The target was the zinc finger CHC2-type domain-containing protein from Anaerobutyricum hallii.

Target sequence: MLLFNDEDKRELLEEVSIYNVCDFLGIEYQNAGCRKSILCPDHLNHNDQHYGSCFIYENTNTAHCFVCNKSFDTIDLLRLNGYGYYDALCQLANLSGSLSRFEKQPDKNNFGYPT

Starting nanobody, numbered sequentially along the chain: QVQLVESGGGLVQAGGSLRLSCAASGFTLDDYDVAWYRQAPGKEREWVAAISAFGDSSRYADSVKGRFTISRDNAKNTVYLQMNSLKPEDTAVYYCNVFYPLPGGSTIDYWGQGTQVTVSA

This is the structural model for those sequences.
Amino acid sequence: MLLFNDEDKRELLEEVSIYNVCDFLGIEYQNAGCRKSILCPDHLNHNDQHYGSCFIYENTNTAHCFVCNKSFDTIDLLRLNGYGYYDALCQLANLSGSLSRFEKQPDKNNFGYPT
Amino acid sequence: QVQLVESGGGLVQAGGSLRLSCAASGFTLDDYDVAWYRQAPGKEREWVAAISAFGDSSRYADSVKGRFTISRDNAKNTVYLQMNSLKPEDTAVYYCNVFYPLPGGSTIDYWGQGTQVTVSA
Repeated sequence: MLLFNDEDKRELLEEVSIYNVCDFLGIEYQNAGCRKSILCPDHLNHNDQHYGSCFIYENTNTAHCFVCNKSFDTIDLLRLNGYGYYDALCQLANLSGSLSRFEKQPDKNNFGYPT
Repeated sequence: QVQLVESGGGLVQAGGSLRLSCAASGFTLDDYDVAWYRQAPGKEREWVAAISAFGDSSRYADSVKGRFTISRDNAKNTVYLQMNSLKPEDTAVYYCNVFYPLPGGSTIDYWGQGTQVTVSA
């Protein structure tokens, strides 16, 4: 059973590159000067047809859409693509290549489950 | 204190030009992307243009493409919006926005007070 405390979540957000998540989800990224651009992932609010309004910020592992004025982390990308929050964390853990770090057996007297 | 000050607004006739400035103080613009937004009376604020931290990527809303040019002068800690072929529909308060995305999907952002642009027919 995979369990995530606050430290585990911070580590996953730092360790799993937004490019790896894009590759997994089939999100194309294209050169747009010094940054890569994606189509805005929030399709319900922005029917984006052109690269160059949503950019990847490698130093914070996020994307930002200027039209929506919204930023997206790797969990946000997964959730916008049909993942629940726990399933998004599990997928990040899988992409990290280090699932065993999060494999925890709750004992019967002390049960933890991330939300 | 971190501050953004827009200037260069005013009254201009249709077909005219204005250059807006956004000067930063209390921090340097070098590592930040900068955007212009505008808000007309009774309308929601809308994105106009953006320029990357390195100045080599500029993007524009469709309504201003070909007429407006965003540029930056890091030595003066200032971003410009050159507005040509102005139309009455460009009448709005123009805001400069500097933002820094944070891990976790939130942003720290700064807004100026705005500068009024009025385009008469």

Nothing here was measured in an experiment; all structures and binding effects were predicted by computation.

## Y100H and P101I

Versus the starting nanobody, Y100H with P101I was predicted to bind worse. In CDR3, Y100 had hydrogen-bonded to target N59 and leaned on target T60, while P101 rested against target Y57. The variant could not be placed reliably. Losing proline's rigidity may have loosened the loop, though either replacement could have been responsible.

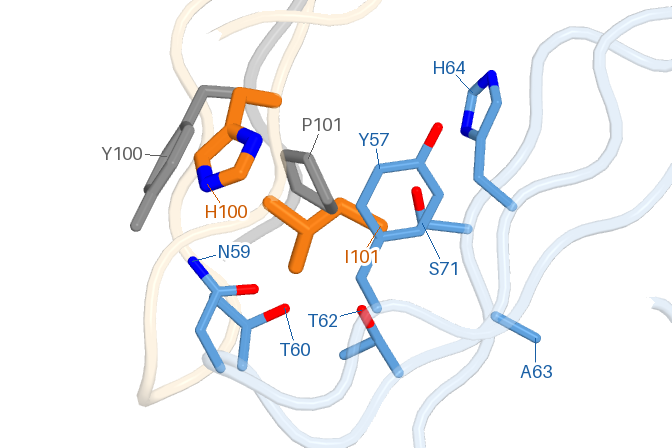
Y100H and P101I overlaid on the parent pose near target Y57, N59 and T60, with old side chains gray, new ones orange and target residues blue. Only one of the repeated predictions is pictured each time, with dashes for its possible hydrogen bonds; a bond that most other predictions lack is treated as absent in the text.

## A50D and G105F

The A50D and G105F variant lowered the predicted affinity and gave no trustworthy complex. A50, in CDR2, had sat against target F66, an awkward neighbor for a charged carboxylate. G105, in CDR3, had only grazed target S71, F72, D73 and D76. Either the charge or the added ring might have been the problem.

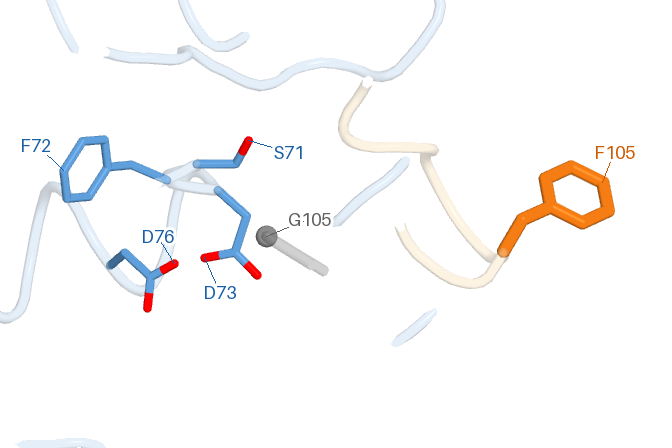
G105F overlaid on the parent pose beside target S71, F72, D73 and D76.

## D33F

In our computational screen, D33F weakened binding. This CDR1 aspartate had formed a salt bridge with target R35, and had both touched and hydrogen-bonded to target Y57. Phenylalanine could supply neither polar bond, which probably explained why no dependable pose emerged.

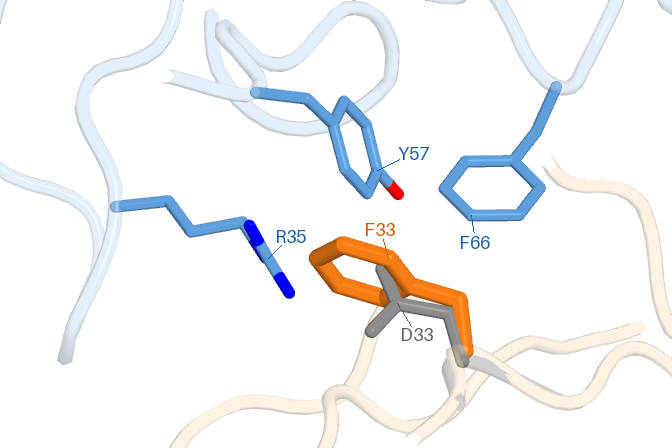
D33F overlaid on the parent pose among target R35, Y57 and F66.

## L102Y

Compared with the parent sequence, still the starting nanobody, L102Y was predicted to bind about equally well. The CDR3 leucine had brushed target T60 and T62, and tyrosine merely brushed T62. Binder P103 gained a contact with that threonine, but position 102 seemed too peripheral to matter much, and leucine stayed.

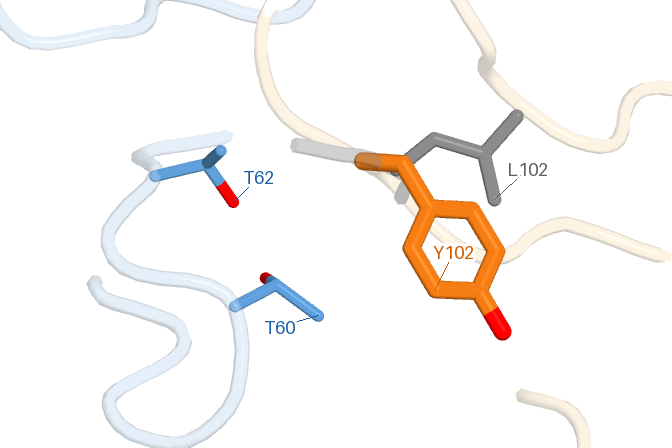
L102Y beside target T60 and T62.

## D33W and G105Y

Combining D33W with G105Y reduced the modelled affinity, and the binding pose became uncertain. A second aromatic residue at binder position 33 had now sacrificed the salt bridge to target R35. That was a plausible cause, although the tyrosine replacing the barely engaged G105 could also have contributed.

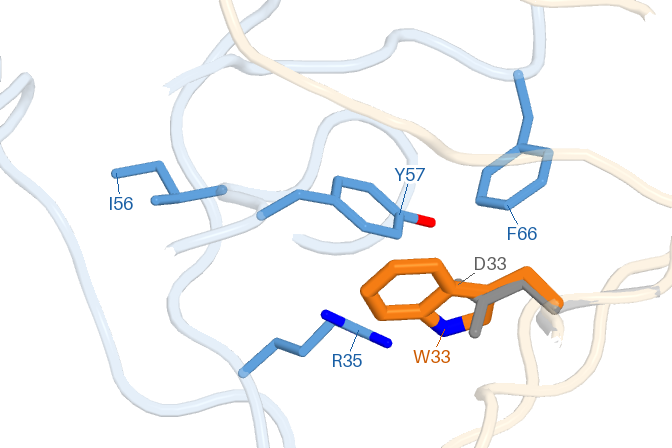
D33W overlaid on the parent pose near target R35, I56, Y57 and F66.

## S57G and G104L

S57G together with G104L was predicted to strengthen binding greatly, and this variant became the parent sequence. In CDR3, G104 had hardly reached the target, whereas leucine met target L13 and made a backbone hydrogen bond to target D73. In CDR2, position 57 only traded a glancing contact with target G33 for one with C34.

Elsewhere, binder W47 moved from target V67 to S53, and binder R59 reached target F66 while approaching the like-charged target R35. The leucine pairing offered an appealing explanation, but neither replacement was tested alone.

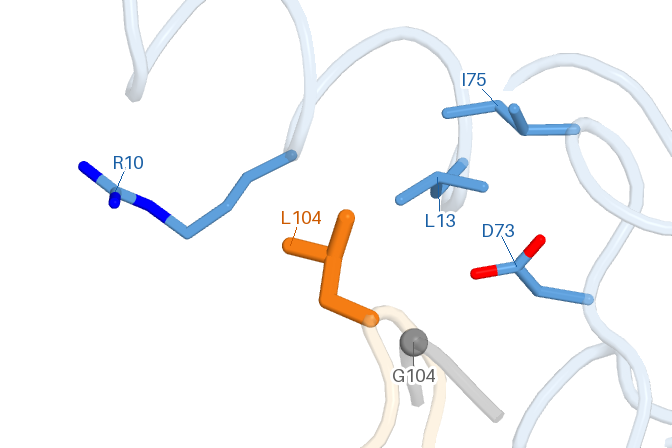
G104L among target R10, L13, D73 and I75.

## P101A and P103L

Against the new parent sequence, P101A with P103L was predicted to bind far worse, with no reliable placement. Binder P101 had rested on target Y57 and made a backbone hydrogen bond to target T60, while P103 lay against target T62 and D73. Removing both prolines may have cost CDR3 its shape.

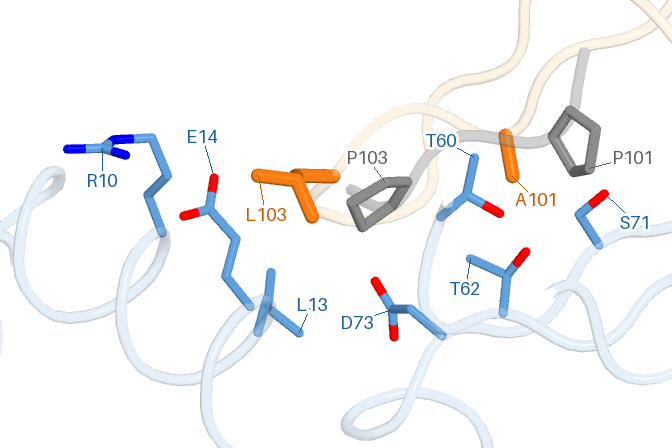
P101A and P103L with target residues including E14, T60, T62 and D73.

## S52A

The S52A variant sharply reduced the computed affinity. At this CDR2 position, serine and alanine alike only skimmed target C34 and R35. Binder R59 lost its contact with target F66, but also moved away from the repelling target R35. The hydroxyl apparently mattered, though the contacts did not explain so large a drop.

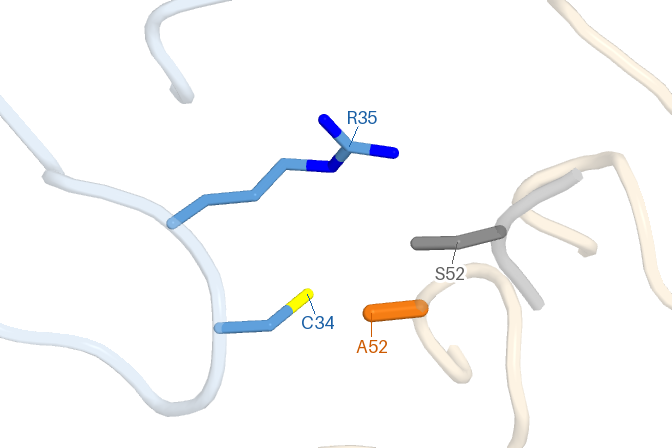
S52A beside target C34 and R35.

## F99Y

In our screen, F99Y was predicted to strengthen binding, and it was carried forward. The CDR3 phenylalanine had lain against target Y57, H64 and F66. Tyrosine kept the first two and added a hydrogen bond to target S71, suggesting that this site suited a ring with a polar tip.

The pose shifted too. Binder D33 settled against target R35 and F55, binder W47 regained target V67, and binder R59 left the like charge of target R35. Meanwhile, binder Y37 and D56 lost contact with target N69 and C34, respectively.

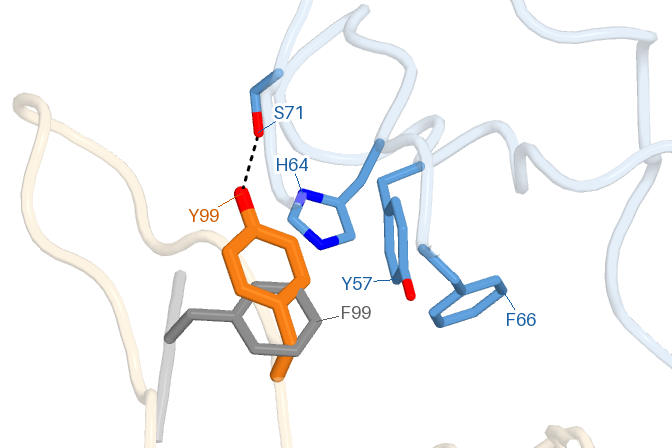
F99Y among target Y57, H64, F66 and S71.

## A50W and S52I

Versus the parent sequence, A50W with S52I was expected to bind worse. Tryptophan reached target F55 as well as F66, and isoleucine lay along target G33, C34 and R35. However, the hydrogen bond that binder S52 had been making to the target A32 backbone disappeared, and binder D33 left target F55. Extra hydrophobic contact may have been a poor exchange for that bond, although the replacements were not separated.

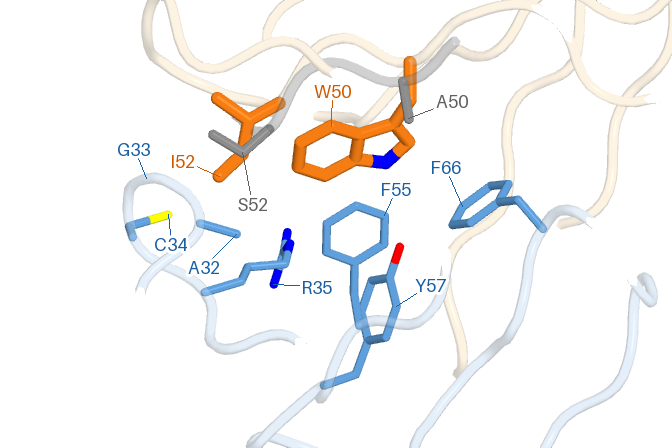
A50W and S52I near target A32, G33, C34, R35, F55 and F66.

## F54W and Y99L

The variant carrying F54W and Y99L had lower predicted affinity. In CDR2, F54 had just grazed target C34, and tryptophan found no stable partner. Leucine at binder position 99 kept target H64 but lost Y57 and the hydrogen bond to S71. Those losses seemed the likelier cause, without ruling out the tryptophan.

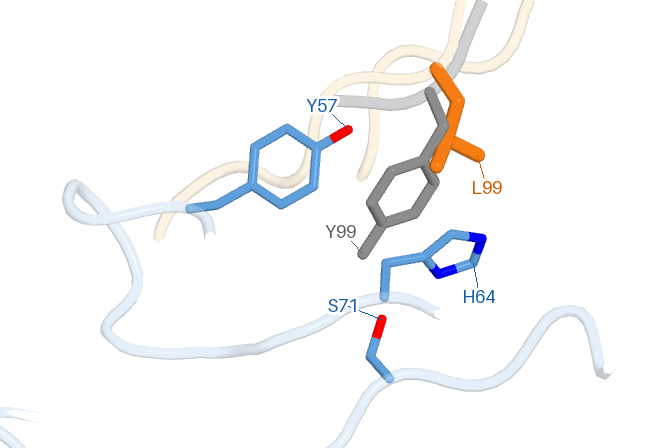
Y99L beside target Y57, H64 and S71.

## F54D and P103R

F54D with P103R was predicted to strengthen binding, and both entered the parent sequence. Where phenylalanine had scarcely made contact, aspartate fitted against target G33 and C34 and hydrogen-bonded to the C34 backbone. Arginine replaced a proline that by now only brushed target T60, and formed a salt bridge with target E14. Binder D31 also gained a backbone hydrogen bond to target R35. Polar partners seemed to suit both sites, but the credit could not be divided.

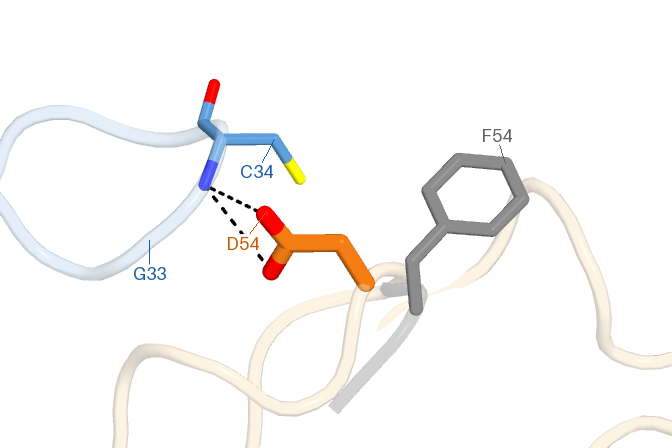
F54D beside target G33 and C34.

## D56T

Relative to the updated parent sequence, D56T was predicted to bind about as well, and was not kept. The CDR2 aspartate had lightly touched target G33, and threonine lightly touched G33 and C34. The bridge between binder R103 and target E14 vanished without an evident penalty, hinting that it contributed little.

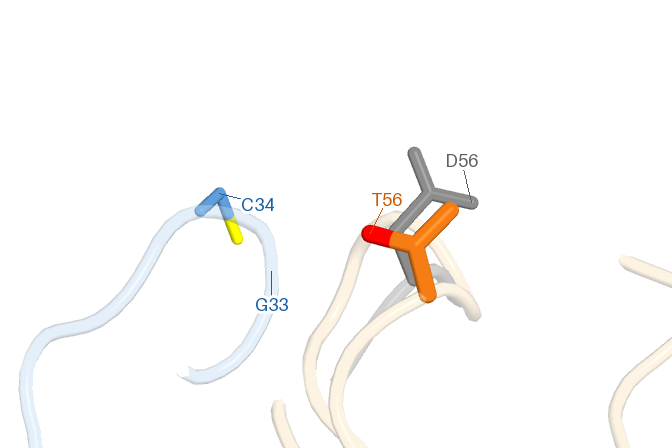
D56T near target G33 and C34.

## A53D and P101A

Pairing A53D with P101A reduced the predicted affinity. In CDR2, aspartate turned a faint contact with target R35 into a salt bridge, but binder D31 lost its hydrogen bond to that arginine and D33 lost its close packing against it. Alanine at position 101 still touched target Y57 and T60, yet lacked proline's backbone hydrogen bond to target N59. Binder Y100 also left target Y57. Competition for the arginine or a looser CDR3 could each have explained the result.

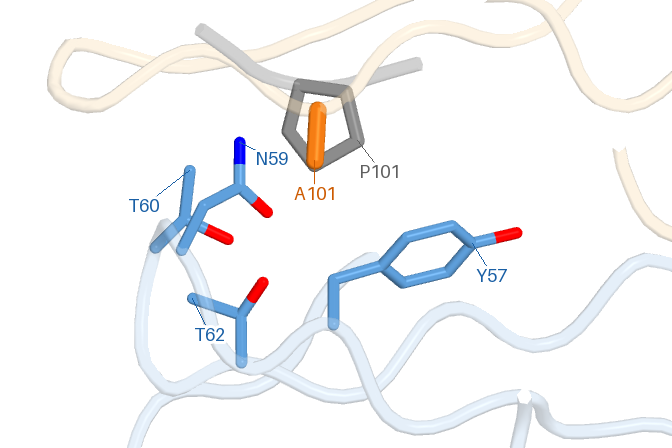
P101A among target Y57, N59, T60 and T62.

## R103Q

In our computational screen, R103Q left binding about unchanged, so arginine remained. Glutamine exchanged the salt bridge with target E14 for a hydrogen bond to the target N59 backbone. This CDR3 position apparently accepted either long polar side chain.

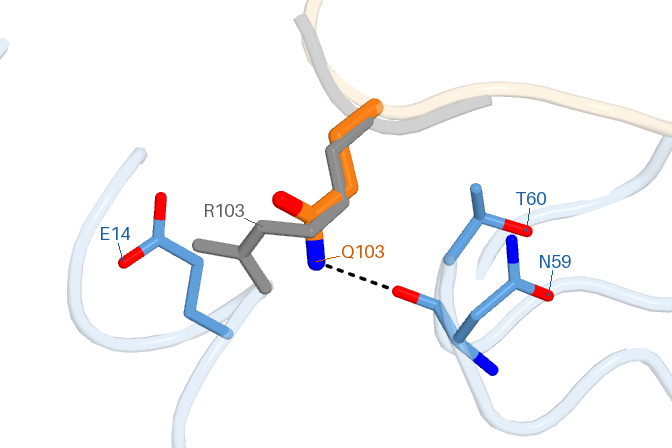
R103Q near target E14, N59 and T60.

## A50S

Versus the parent sequence, A50S was predicted to bind about equally well, and alanine stayed. Both small side chains rested on target F66, and the hydroxyl found no target partner. Binder R103 gained a hydrogen bond to the target N59 backbone, with no clear benefit.

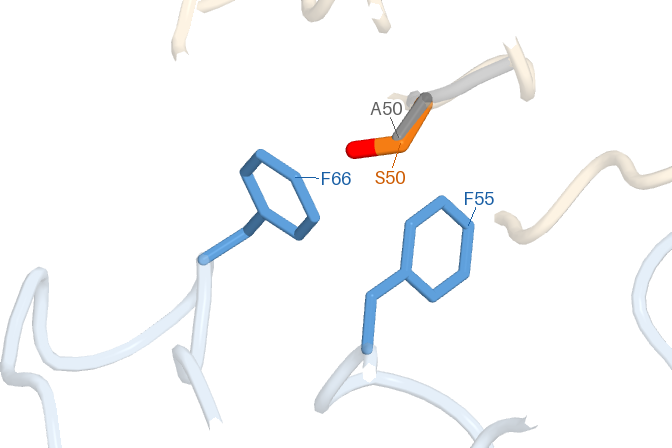
A50S beside target F55 and F66.

## The overall design

The best design carried F54D, S57G, F99Y, P103R and G104L. It had a confidently modelled interface and was predicted to bind far better than the starting nanobody.

Final sequence: QVQLVESGGGLVQAGGSLRLSCAASGFTLDDYDVAWYRQAPGKEREWVAAISADGDGSRYADSVKGRFTISRDNAKNTVYLQMNSLKPEDTAVYYCNVYYPLRLGSTIDYWGQGTQVTVSA

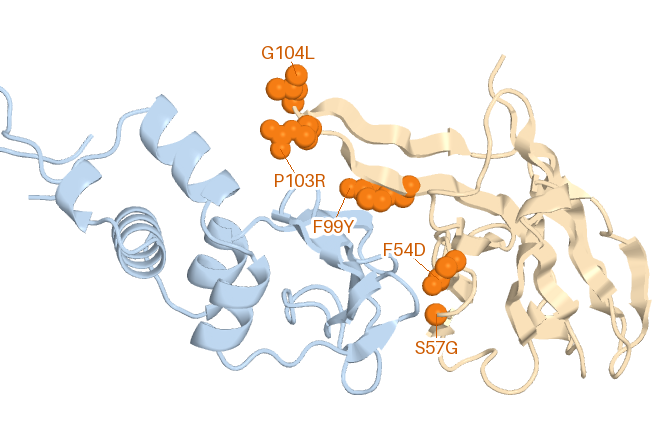
The final complex, with the target pale blue, the binder pale orange and side chains differing from the start as orange spheres.

Overall, the predictions favored polar partners along the target stretch from N31 to R35. Binder D33 supplied a carboxylate for R35, binder S52 and D54 bonded to exposed backbone, and binder R59 bonded to target N31, S37 and G52. Around target F66, they favored a small residue at binder position 50, alongside A35 and the framework aromatics Y37 and W47.

In CDR3, they favored tyrosine at 99, reaching target Y57, H64 and S71, followed by Y100 and P101 against target Y57 and N59. Position 103 took arginine or glutamine, and positions 56 and 102 tolerated the replacements tried. G57 and L104 arrived together with a large predicted gain, although neither was among the final model's main contacts.

The predictions argued against an aromatic residue at binder position 33 and against losing the hydroxyl at 52. Variants that replaced P101, put leucine at 99, added charge or bulk at 50, or placed a ring at 105 also fared worse, but those warnings rested on paired replacements.